Engineer: Start with the surface. The target is the bacterial large ribosomal subunit protein uL23, and the binder covers a patch where greasy strand and loop residues sit among charged ones. The binder is a minibinder of three helices.
Target sequence: MKDARDIIIRPLISEKSSDLMEDSKYTFVVSGKANKIEIKRALEEIFEVKVEAVNTINYKGKRKRLGRYPEGKQPSWKKAVITLAEGSKPIELFENR
Starting binder sequence: SEEEMRRMERDLEARMEELRRAMADPGVSIPELRRLATRMEFSMLYRYPSPEYEPYIDRAYREMMAMVDELERRRNQ

In silico complex, binder last:
Amino acid sequence: MKDARDIIIRPLISEKSSDLMEDSKYTFVVSGKANKIEIKRALEEIFEVKVEAVNTINYKGKRKRLGRYPEGKQPSWKKAVITLAEGSKPIELFENR
Amino acid sequence: SEEEMRRMERDLEARMEELRRAMADPGVSIPELRRLATRMEFSMLYRYPSPEYEPYIDRAYREMMAMVDELERRRNQ
Repeated sequence: MKDARDIIIRPLISEKSSDLMEDSKYTFVVSGKANKIEIKRALEEIFEVKVEAVNTINYKGKRKRLGRYPEGKQPSWKKAVITLAEGSKPIELFENR
Repeated sequence: SEEEMRRMERDLEARMEELRRAMADPGVSIPELRRLATRMEFSMLYRYPSPEYEPYIDRAYREMMAMVDELERRRNQ
């Protein structure tokens, strides 16, 4: 839904996040203003899965000094690692069904 | 690479066609279409993580959402 999309920004892809998928853990970039309850609800809505746990790490927006933008920091964001509940379907769209 | 770019372009077109087909189905609600477009974007970002592909994927996603927005307006009349 549009509220869920305001919370979940994009998947976060790294060697670590790819390894975590083997353990039913998925990693996303989410709004810096979002709390764990909002993140859980948003992901359950988008992917129709059951989320057991959400772990977040806060990140500051990065400053850009190049001439493309005025000096100022980018919006803050969170790294969210979600754990799917036992019995939940996987997030299969990353596998391009 | 040029081969990977062509594969990415084909994947985007296939997703766009899938969205058009879903939009033509009266049993698919507007919220369902938005979720589908969102999942399509996330799938593309996962499959093609290089920064060089981000503008193409973003453009396709924005086009998808614009198409769904227009359909919503037509249904609300």
How does the starting design meet that patch?

Analyst: Mostly through helix 2. Binder F42 sits at the center, against the target's R5, I8, I9, R10, P11, F28 and F47. Around it, E41 forms a salt bridge with R5, L45 lies on R10 and P11, and Y46 reaches I13, M21 and F94. R39 hydrogen-bonds to the backbone of I46, and S43 to that of L93. R35 rests on E45, and T38 on R5 and I46. Beyond helix 2, loop residue P49 meets I13, and helix 3's E54 pairs with R10. All of this, the effects of edits included, is calculated from modelled interfaces; no experiment has tested it.

Engineer: Is the interaction with the target likely to be reinforced by R15M + A37V?

Analyst: No, R15M + A37V is predicted to leave it about as it is, so the starting design remains the running best. On helix 1, R15 only grazes the target's N96, and M15 loses even that. On helix 2, position 37 has no steady contact as alanine or as valine. Edits this far from the main contacts probably have little to change.

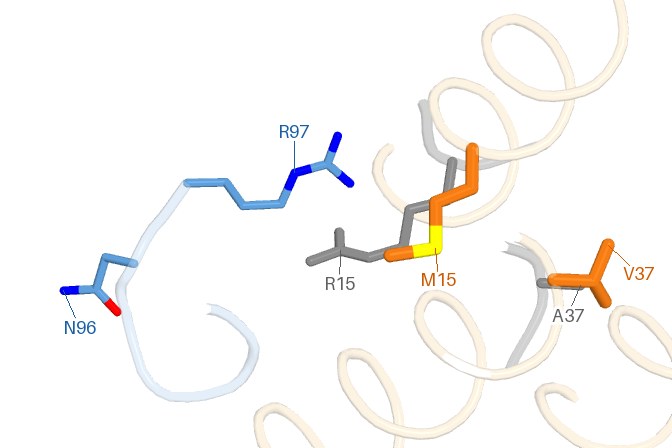
R15M + A37V near the target's N96 and R97, with the old side chains in gray, the new ones in orange and the target's residues in blue. Throughout, dashed lines are the polar contacts of just the one model drawn; some don't hold up in repeat predictions, and the text doesn't count them.

Engineer: Is the E41M + F42D mutant predicted to bind the target more strongly?

Analyst: No, E41M + F42D appears to bind far more weakly, and the running best stands. E41 gives up its salt bridge with the target's R5, and F42 its broad greasy contact. The model no longer places the mutant reliably, so its new contacts can't be read. A likely reason is that aspartate's charge suits a greasy pocket badly, though the two edits aren't separated.

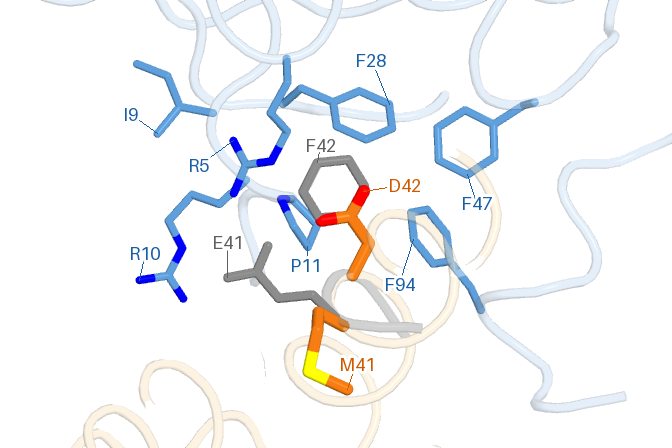
E41M + F42D laid onto the earlier design's pose, near the target's R5, I9, P11, F28 and F47.

Engineer: Does E41H + F42E make this binder stickier to the target?

Analyst: No, E41H + F42E is predicted to be far less sticky, so it is not carried forward. The same salt bridge to the target's R5 and the same central phenylalanine are replaced, and again no dependable placement emerges. Glutamate is longer than aspartate but still charged, which probably fits poorly beside I8, P11 and F47. H41's share of the loss is unknown.

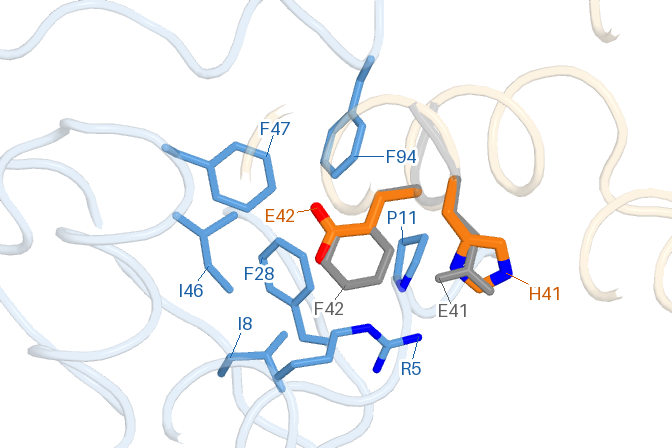
E41H + F42E laid onto the earlier design's pose, near the target's R5, I8, P11, I46 and F47.

Engineer: Relative to the running best, would R47E + P49L be expected to raise or lower binding?

Analyst: Lower it, most likely: R47E + P49L is predicted to be plainly worse, and the running best stays. R47, near the end of helix 2, only brushes the target's N96, while P49 in the following loop touches I13. The mutant's pose is too uncertain to show what replaces them. Leucine is as greasy as proline, so the contacts don't explain the drop.

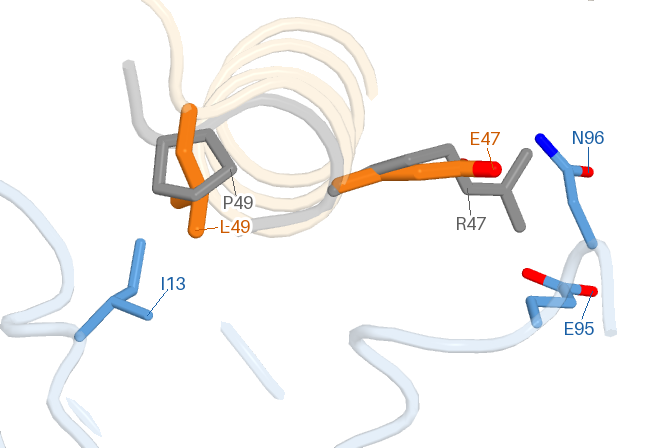
R47E + P49L near the target's I13, E95 and N96.

Engineer: Should R15M + E41A + S43Q be considered a gain-of-binding mutant?

Analyst: No, predicted binding for R15M + E41A + S43Q is neutral, and the running best is unchanged. M15 loses R15's slight contact with the target's N96. A41 drops the salt bridge with R5, but binder D58, on helix 3, now forms one with it, and Y61 hydrogen-bonds to D3. Q43 still lies on L93 without S43's hydrogen bond to its backbone, and F42 moves off I9. The new charge pairing may make up for the old one.

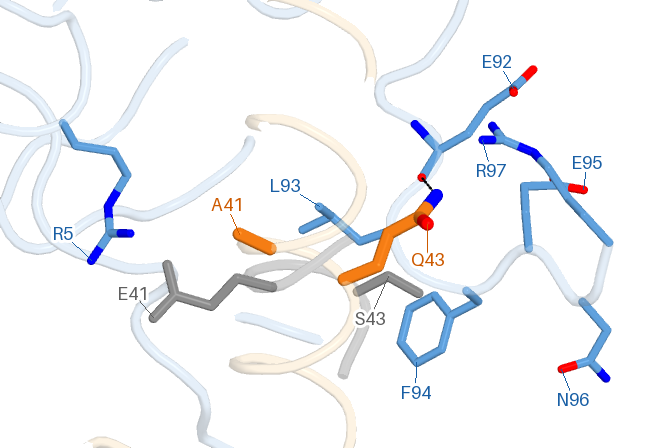
R15M + E41A + S43Q, showing positions 41 and 43 near the target's R5, L93, F94 and E95.

Engineer: Is the interaction with the target likely to be reinforced by F42H + E54K?

Analyst: No, F42H + E54K likely undermines it badly, and the running best holds. F42 has its wide greasy contact to lose, and E54 its salt bridge with the target's R10. The pose is no longer trustworthy, so no new contacts can be named. Lysine carries the same charge as R10, which probably turns attraction into repulsion; how much H42 adds can't be told.

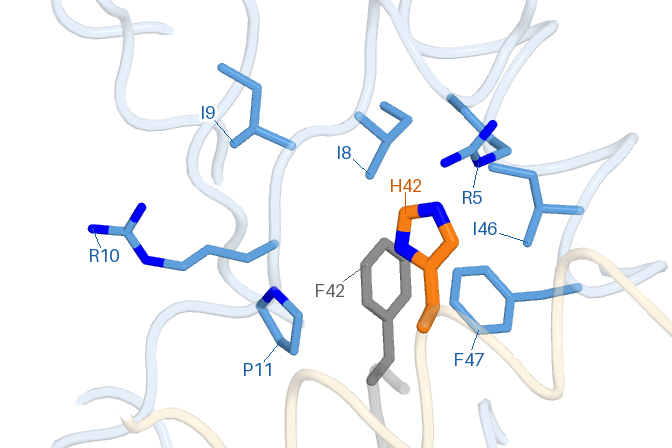
F42H + E54K, showing position 42 near the target's I8, I9, R10, P11 and F47.

Engineer: Is the R15L + R47S mutant predicted to bind the target more strongly?

Analyst: No, R15L + R47S appears comparable, so the running best stays. Both arginines only graze the target's N96. L15 ends up with no steady contact, while S47 settles against R97 instead. Small exchanges at the rim like these would be expected to matter little.

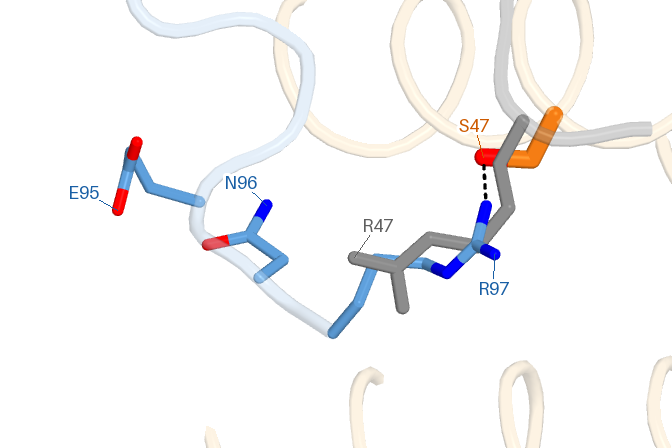
R15L + R47S, showing position 47 near the target's E95, N96 and R97.

Engineer: Does Y46L + E54I make this binder stickier to the target?

Analyst: No, Y46L + E54I is predicted to be far less sticky, and it is set aside. Y46 lies against the target's I13, M21 and F94, and E54 pairs with R10. With both replaced, the model finds no placement it can stand behind. Isoleucine has no charge to offer R10, which may be part of the loss, but the two edits can't be told apart.

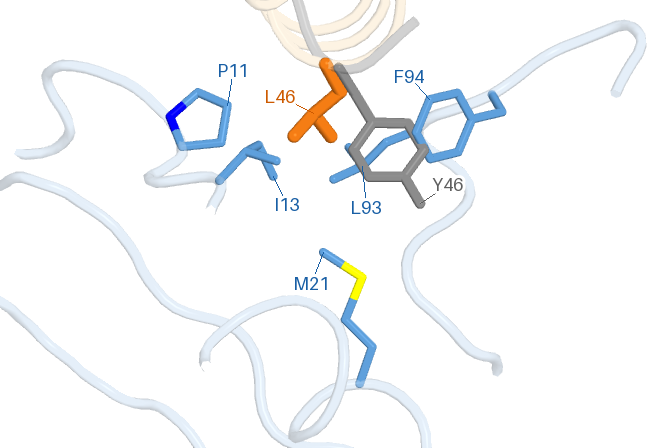
Y46L + E54I, showing position 46 near the target's P11, I13, M21, L93 and F94.

Engineer: Relative to the running best, would S43N + R47S + Y61D be expected to raise or lower binding?

Analyst: Neither; S43N + R47S + Y61D would likely leave binding unchanged, and the running best remains. N43 keeps the hydrogen bond to the backbone of the target's L93 but loses contact with its side chain. S47 has only faint contact with N96 and R97. On helix 3, D61 turns a glancing touch on R5 into a salt bridge, and M65 joins it there, while F42 moves off R5. The gain in charge pairing may be offset by that shift.

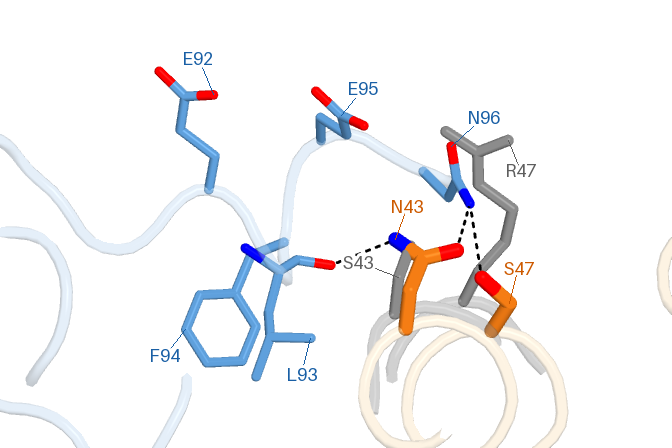
S43N + R47S + Y61D, showing positions 43 and 47 near the target's L93, F94, E95 and N96.

Engineer: Should R15Y + Y46Q be considered a gain-of-binding mutant?

Analyst: No, R15Y + Y46Q is predicted to lose binding, so the running best stays. Y15 does gain something, a hydrogen bond to the backbone of the target's F94 and contact with its ring. Q46, however, keeps I13, picks up L93 and lets go of M21 and F94. Glutamine is polar and lacks an aromatic ring, so it is probably a poorer partner for this greasy spot.

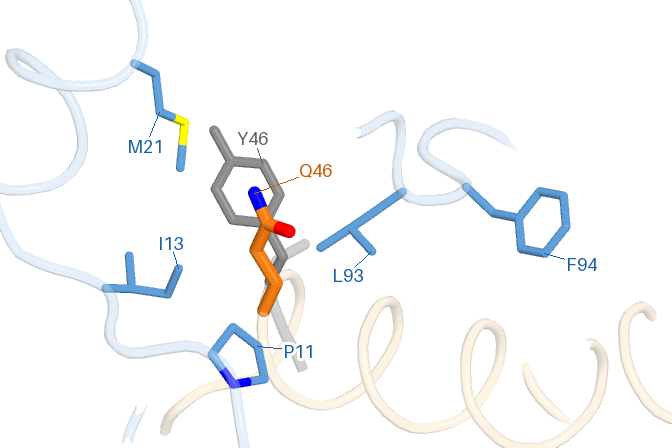
R15Y + Y46Q, showing position 46 near the target's I13, M21, L93 and F94.

Engineer: Is the interaction with the target likely to be reinforced by R35N + R39I + F42Y?

Analyst: No, R35N + R39I + F42Y likely undermines it severely, and the running best is kept. In the running best, R35 rests on the target's E45, R39 hydrogen-bonds to the backbone of I46 and touches F47, and F42 fills the center. The mutant has no reliable pose. Isoleucine's side chain can't form R39's hydrogen bond, a plausible part of the loss, but the three edits came together.

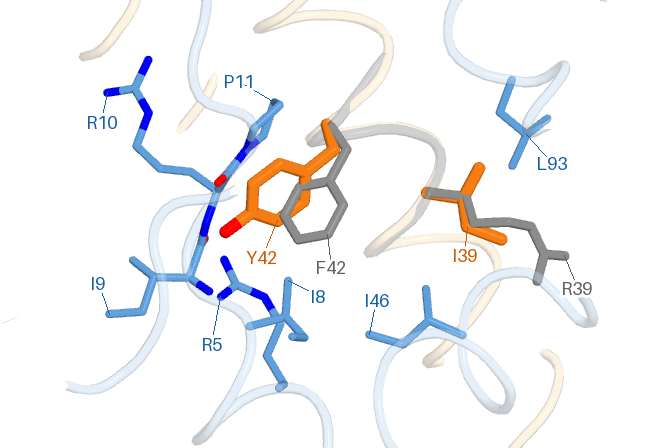
R35N + R39I + F42Y laid onto the earlier design's pose, showing positions 39 and 42 near the target's R5, I9, P11 and I46.

Engineer: Is the R15A + T38D + E41S mutant predicted to bind the target more strongly?

Analyst: No, R15A + T38D + E41S appears to bind more weakly, and the running best stands. A15 has no steady contact. D38 only skims the target's R5 and I46, where T38 sat firmly, and S41 swaps the salt bridge with R5 for a hydrogen bond. F42 also leaves I9 and P11, though P49's backbone gains a hydrogen bond to R10. Trading a charge pair for an uncharged contact may cost some affinity.

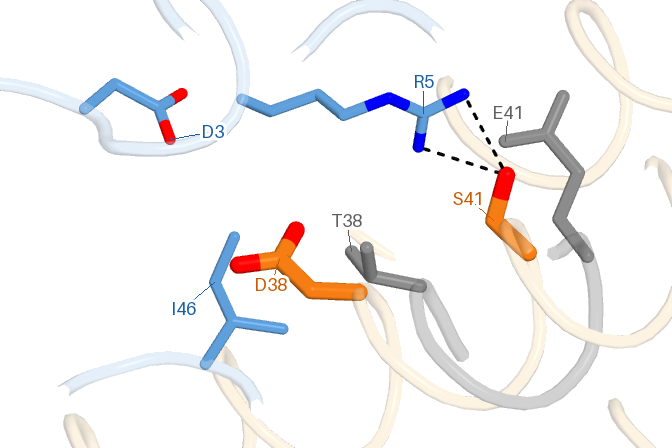
R15A + T38D + E41S, showing positions 38 and 41 near the target's D3, R5 and I46.

Engineer: Does S43L + E54P make this binder stickier to the target?

Analyst: No, S43L + E54P is predicted to be far less sticky, and it is dropped. S43 hydrogen-bonds to the backbone of the target's L93, and E54 holds R10 by charge. The mutant's placement can't be trusted. Neither leucine's nor proline's side chain can make the polar contact it replaces, which probably hurts, though the split between them is unknown.

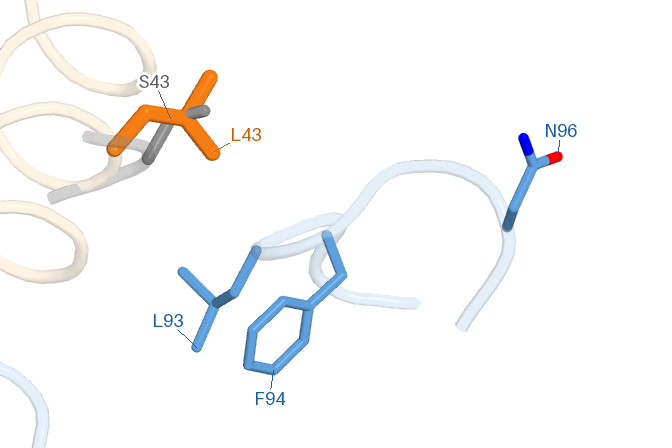
S43L + E54P, showing position 43 near the target's L93, F94 and N96.

Engineer: Relative to the running best, would E41R + E54D be expected to raise or lower binding?

Analyst: Raise it, most likely: E41R + E54D is predicted to be plainly better and becomes the running best. R41 gives up the salt bridge with the target's R5 and hydrogen-bonds to the backbone of I9 instead. D54 keeps the salt bridge with R10, and F42 moves off R5. Aspartate has the same charge as glutamate, which likely explains why that pairing survives. Which edit brings the gain isn't shown.

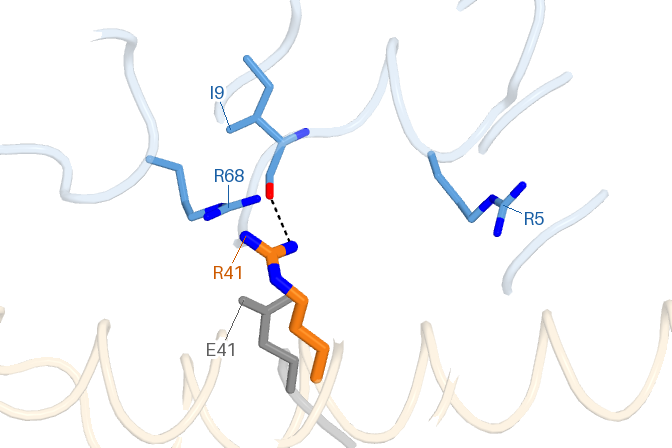
E41R + E54D, showing position 41 near the target's R5 and I9.

Engineer: Should M16K + F42L, added to that, be considered a gain-of-binding mutant?

Analyst: Yes, M16K + F42L is predicted to gain binding, and it becomes the new running best. On helix 1, position 16 has no steady contact before or after. L42 keeps the target's I8 and F47 and adds L93, but gives up I9, R10, P11 and I46, while M65 now touches R5. Leucine is smaller yet still greasy, so it probably suits the pocket; the contacts alone don't show why it would do better.

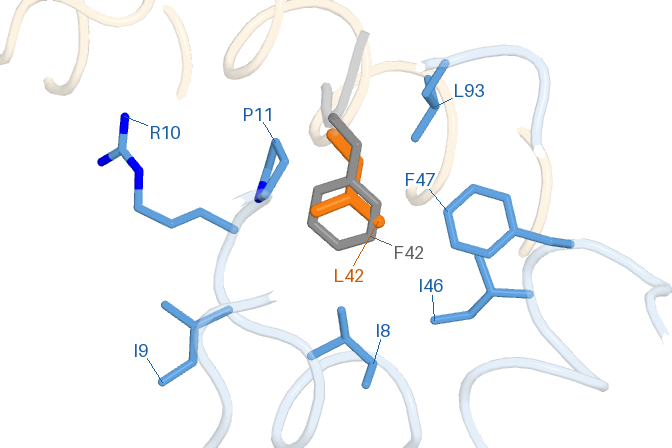
M16K + F42L, showing position 42 near the target's I8, I9, P11, F47 and L93.

Engineer: Is the interaction with the target likely to be reinforced by D11S + R47M + D58M?

Analyst: Yes, D11S + R47M + D58M likely reinforces it, and all three edits are carried forward. S11, on helix 1, gains a hydrogen bond to the target's E95. M47 replaces a faint touch on R97 with contact against F94 and E95, and position 58 has no steady contact either way. R41 also reaches the backbone of I8, and S43 that of L93, while L45 leaves P11. Greasy methionine probably suits F94 better than arginine does, but the edits weren't tried apart.

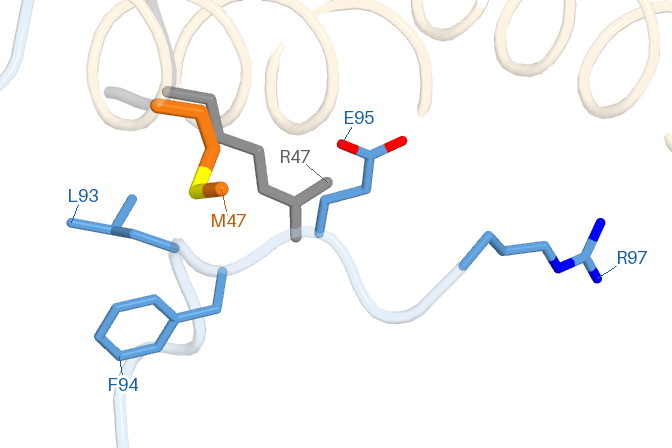
D11S + R47M + D58M, showing position 47 near the target's L93, F94, E95 and R97.

Engineer: Is the L42A + L45V + D54N mutant predicted to bind the target more strongly?

Analyst: No, L42A + L45V + D54N appears to bind far more weakly, and the running best stays. L42 touches the target's I8, R10 and F47, L45 lies on R10, and D54 forms the salt bridge there. After the edits, no pose is dependable. Alanine is much smaller than leucine and probably leaves the center underfilled, though the other two edits may contribute.

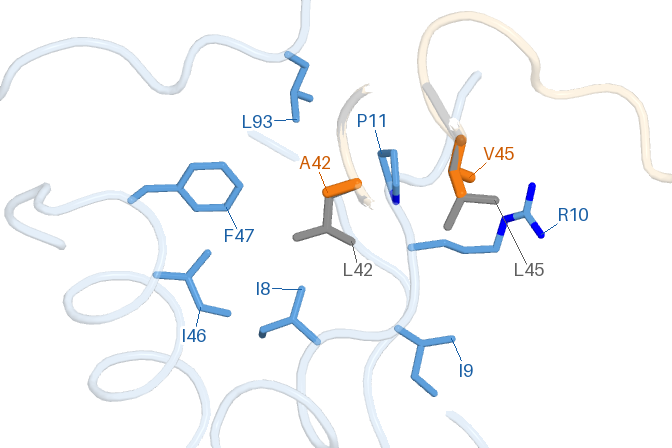
L42A + L45V + D54N laid onto the earlier design's pose, showing positions 42 and 45 near the target's I8, R10, P11, I46 and F47.

Engineer: Does L45T + E63R make this binder stickier to the target?

Analyst: No, L45T + E63R is predicted to be far less sticky, so the running best is unchanged. Yet T45 still lies on the target's R10, and position 63, on helix 3, has no steady contact in either form. Elsewhere R41 reaches the backbone of R5, L42 touches P11 and Y46 touches M21. The contacts don't explain so large a drop.

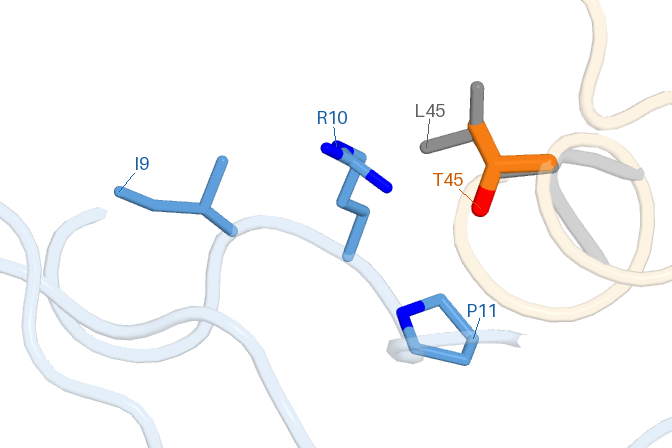
L45T + E63R, showing position 45 near the target's I9, R10 and P11.

Engineer: Which design comes out best overall, and what does it carry?

Analyst: The one with D11S + M16K + E41R + F42L + R47M + E54D + D58M, predicted to bind far better than the start.
Best binder sequence: SEEEMRRMERSLEARKEELRRAMADPGVSIPELRRLATRMRLSMLYMYPSPEYDPYIMRAYREMMAMVDELERRRNQ

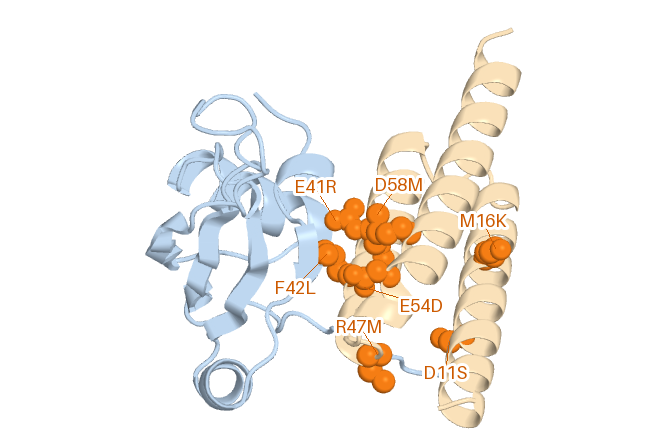
The whole final complex, with the target in pale blue, the binder in pale orange and the side chains that differ from the start as orange spheres.

Engineer: So what does this target want from a binder?

Analyst: The predictions favor a greasy side chain at binder position 42, facing the target's I8 and F47. Phenylalanine serves there and leucine comes with a gain, while every mutant with a charged, histidine, tyrosine or alanine side chain falls far behind, always alongside other edits. Nearby, leucine at 45 and tyrosine at 46 look worth keeping, since every mutant that changes either is predicted to be worse.

At 54, the favored side chain is acidic, to pair with the target's R10. Aspartate keeps that bridge, and the mutants with lysine, isoleucine, proline or asparagine all do far worse, though never as single edits. Position 41 is more forgiving: arginine arrives with a gain and alanine with no change, so a salt bridge to R5 isn't essential.

Around that core, R39 and S43 supply hydrogen bonds to the target's backbone at I46 and L93. Position 43 tolerates asparagine or glutamine in neutral mutants, but leucine appears only in a much weaker one. At the rim, methionine at 47 and serine at 11 come with a gain near F94 and E95, while M15 and L15 appear in neutral mutants. What the predictions most clearly advise against is putting charge in the greasy center or taking the acid away from R10.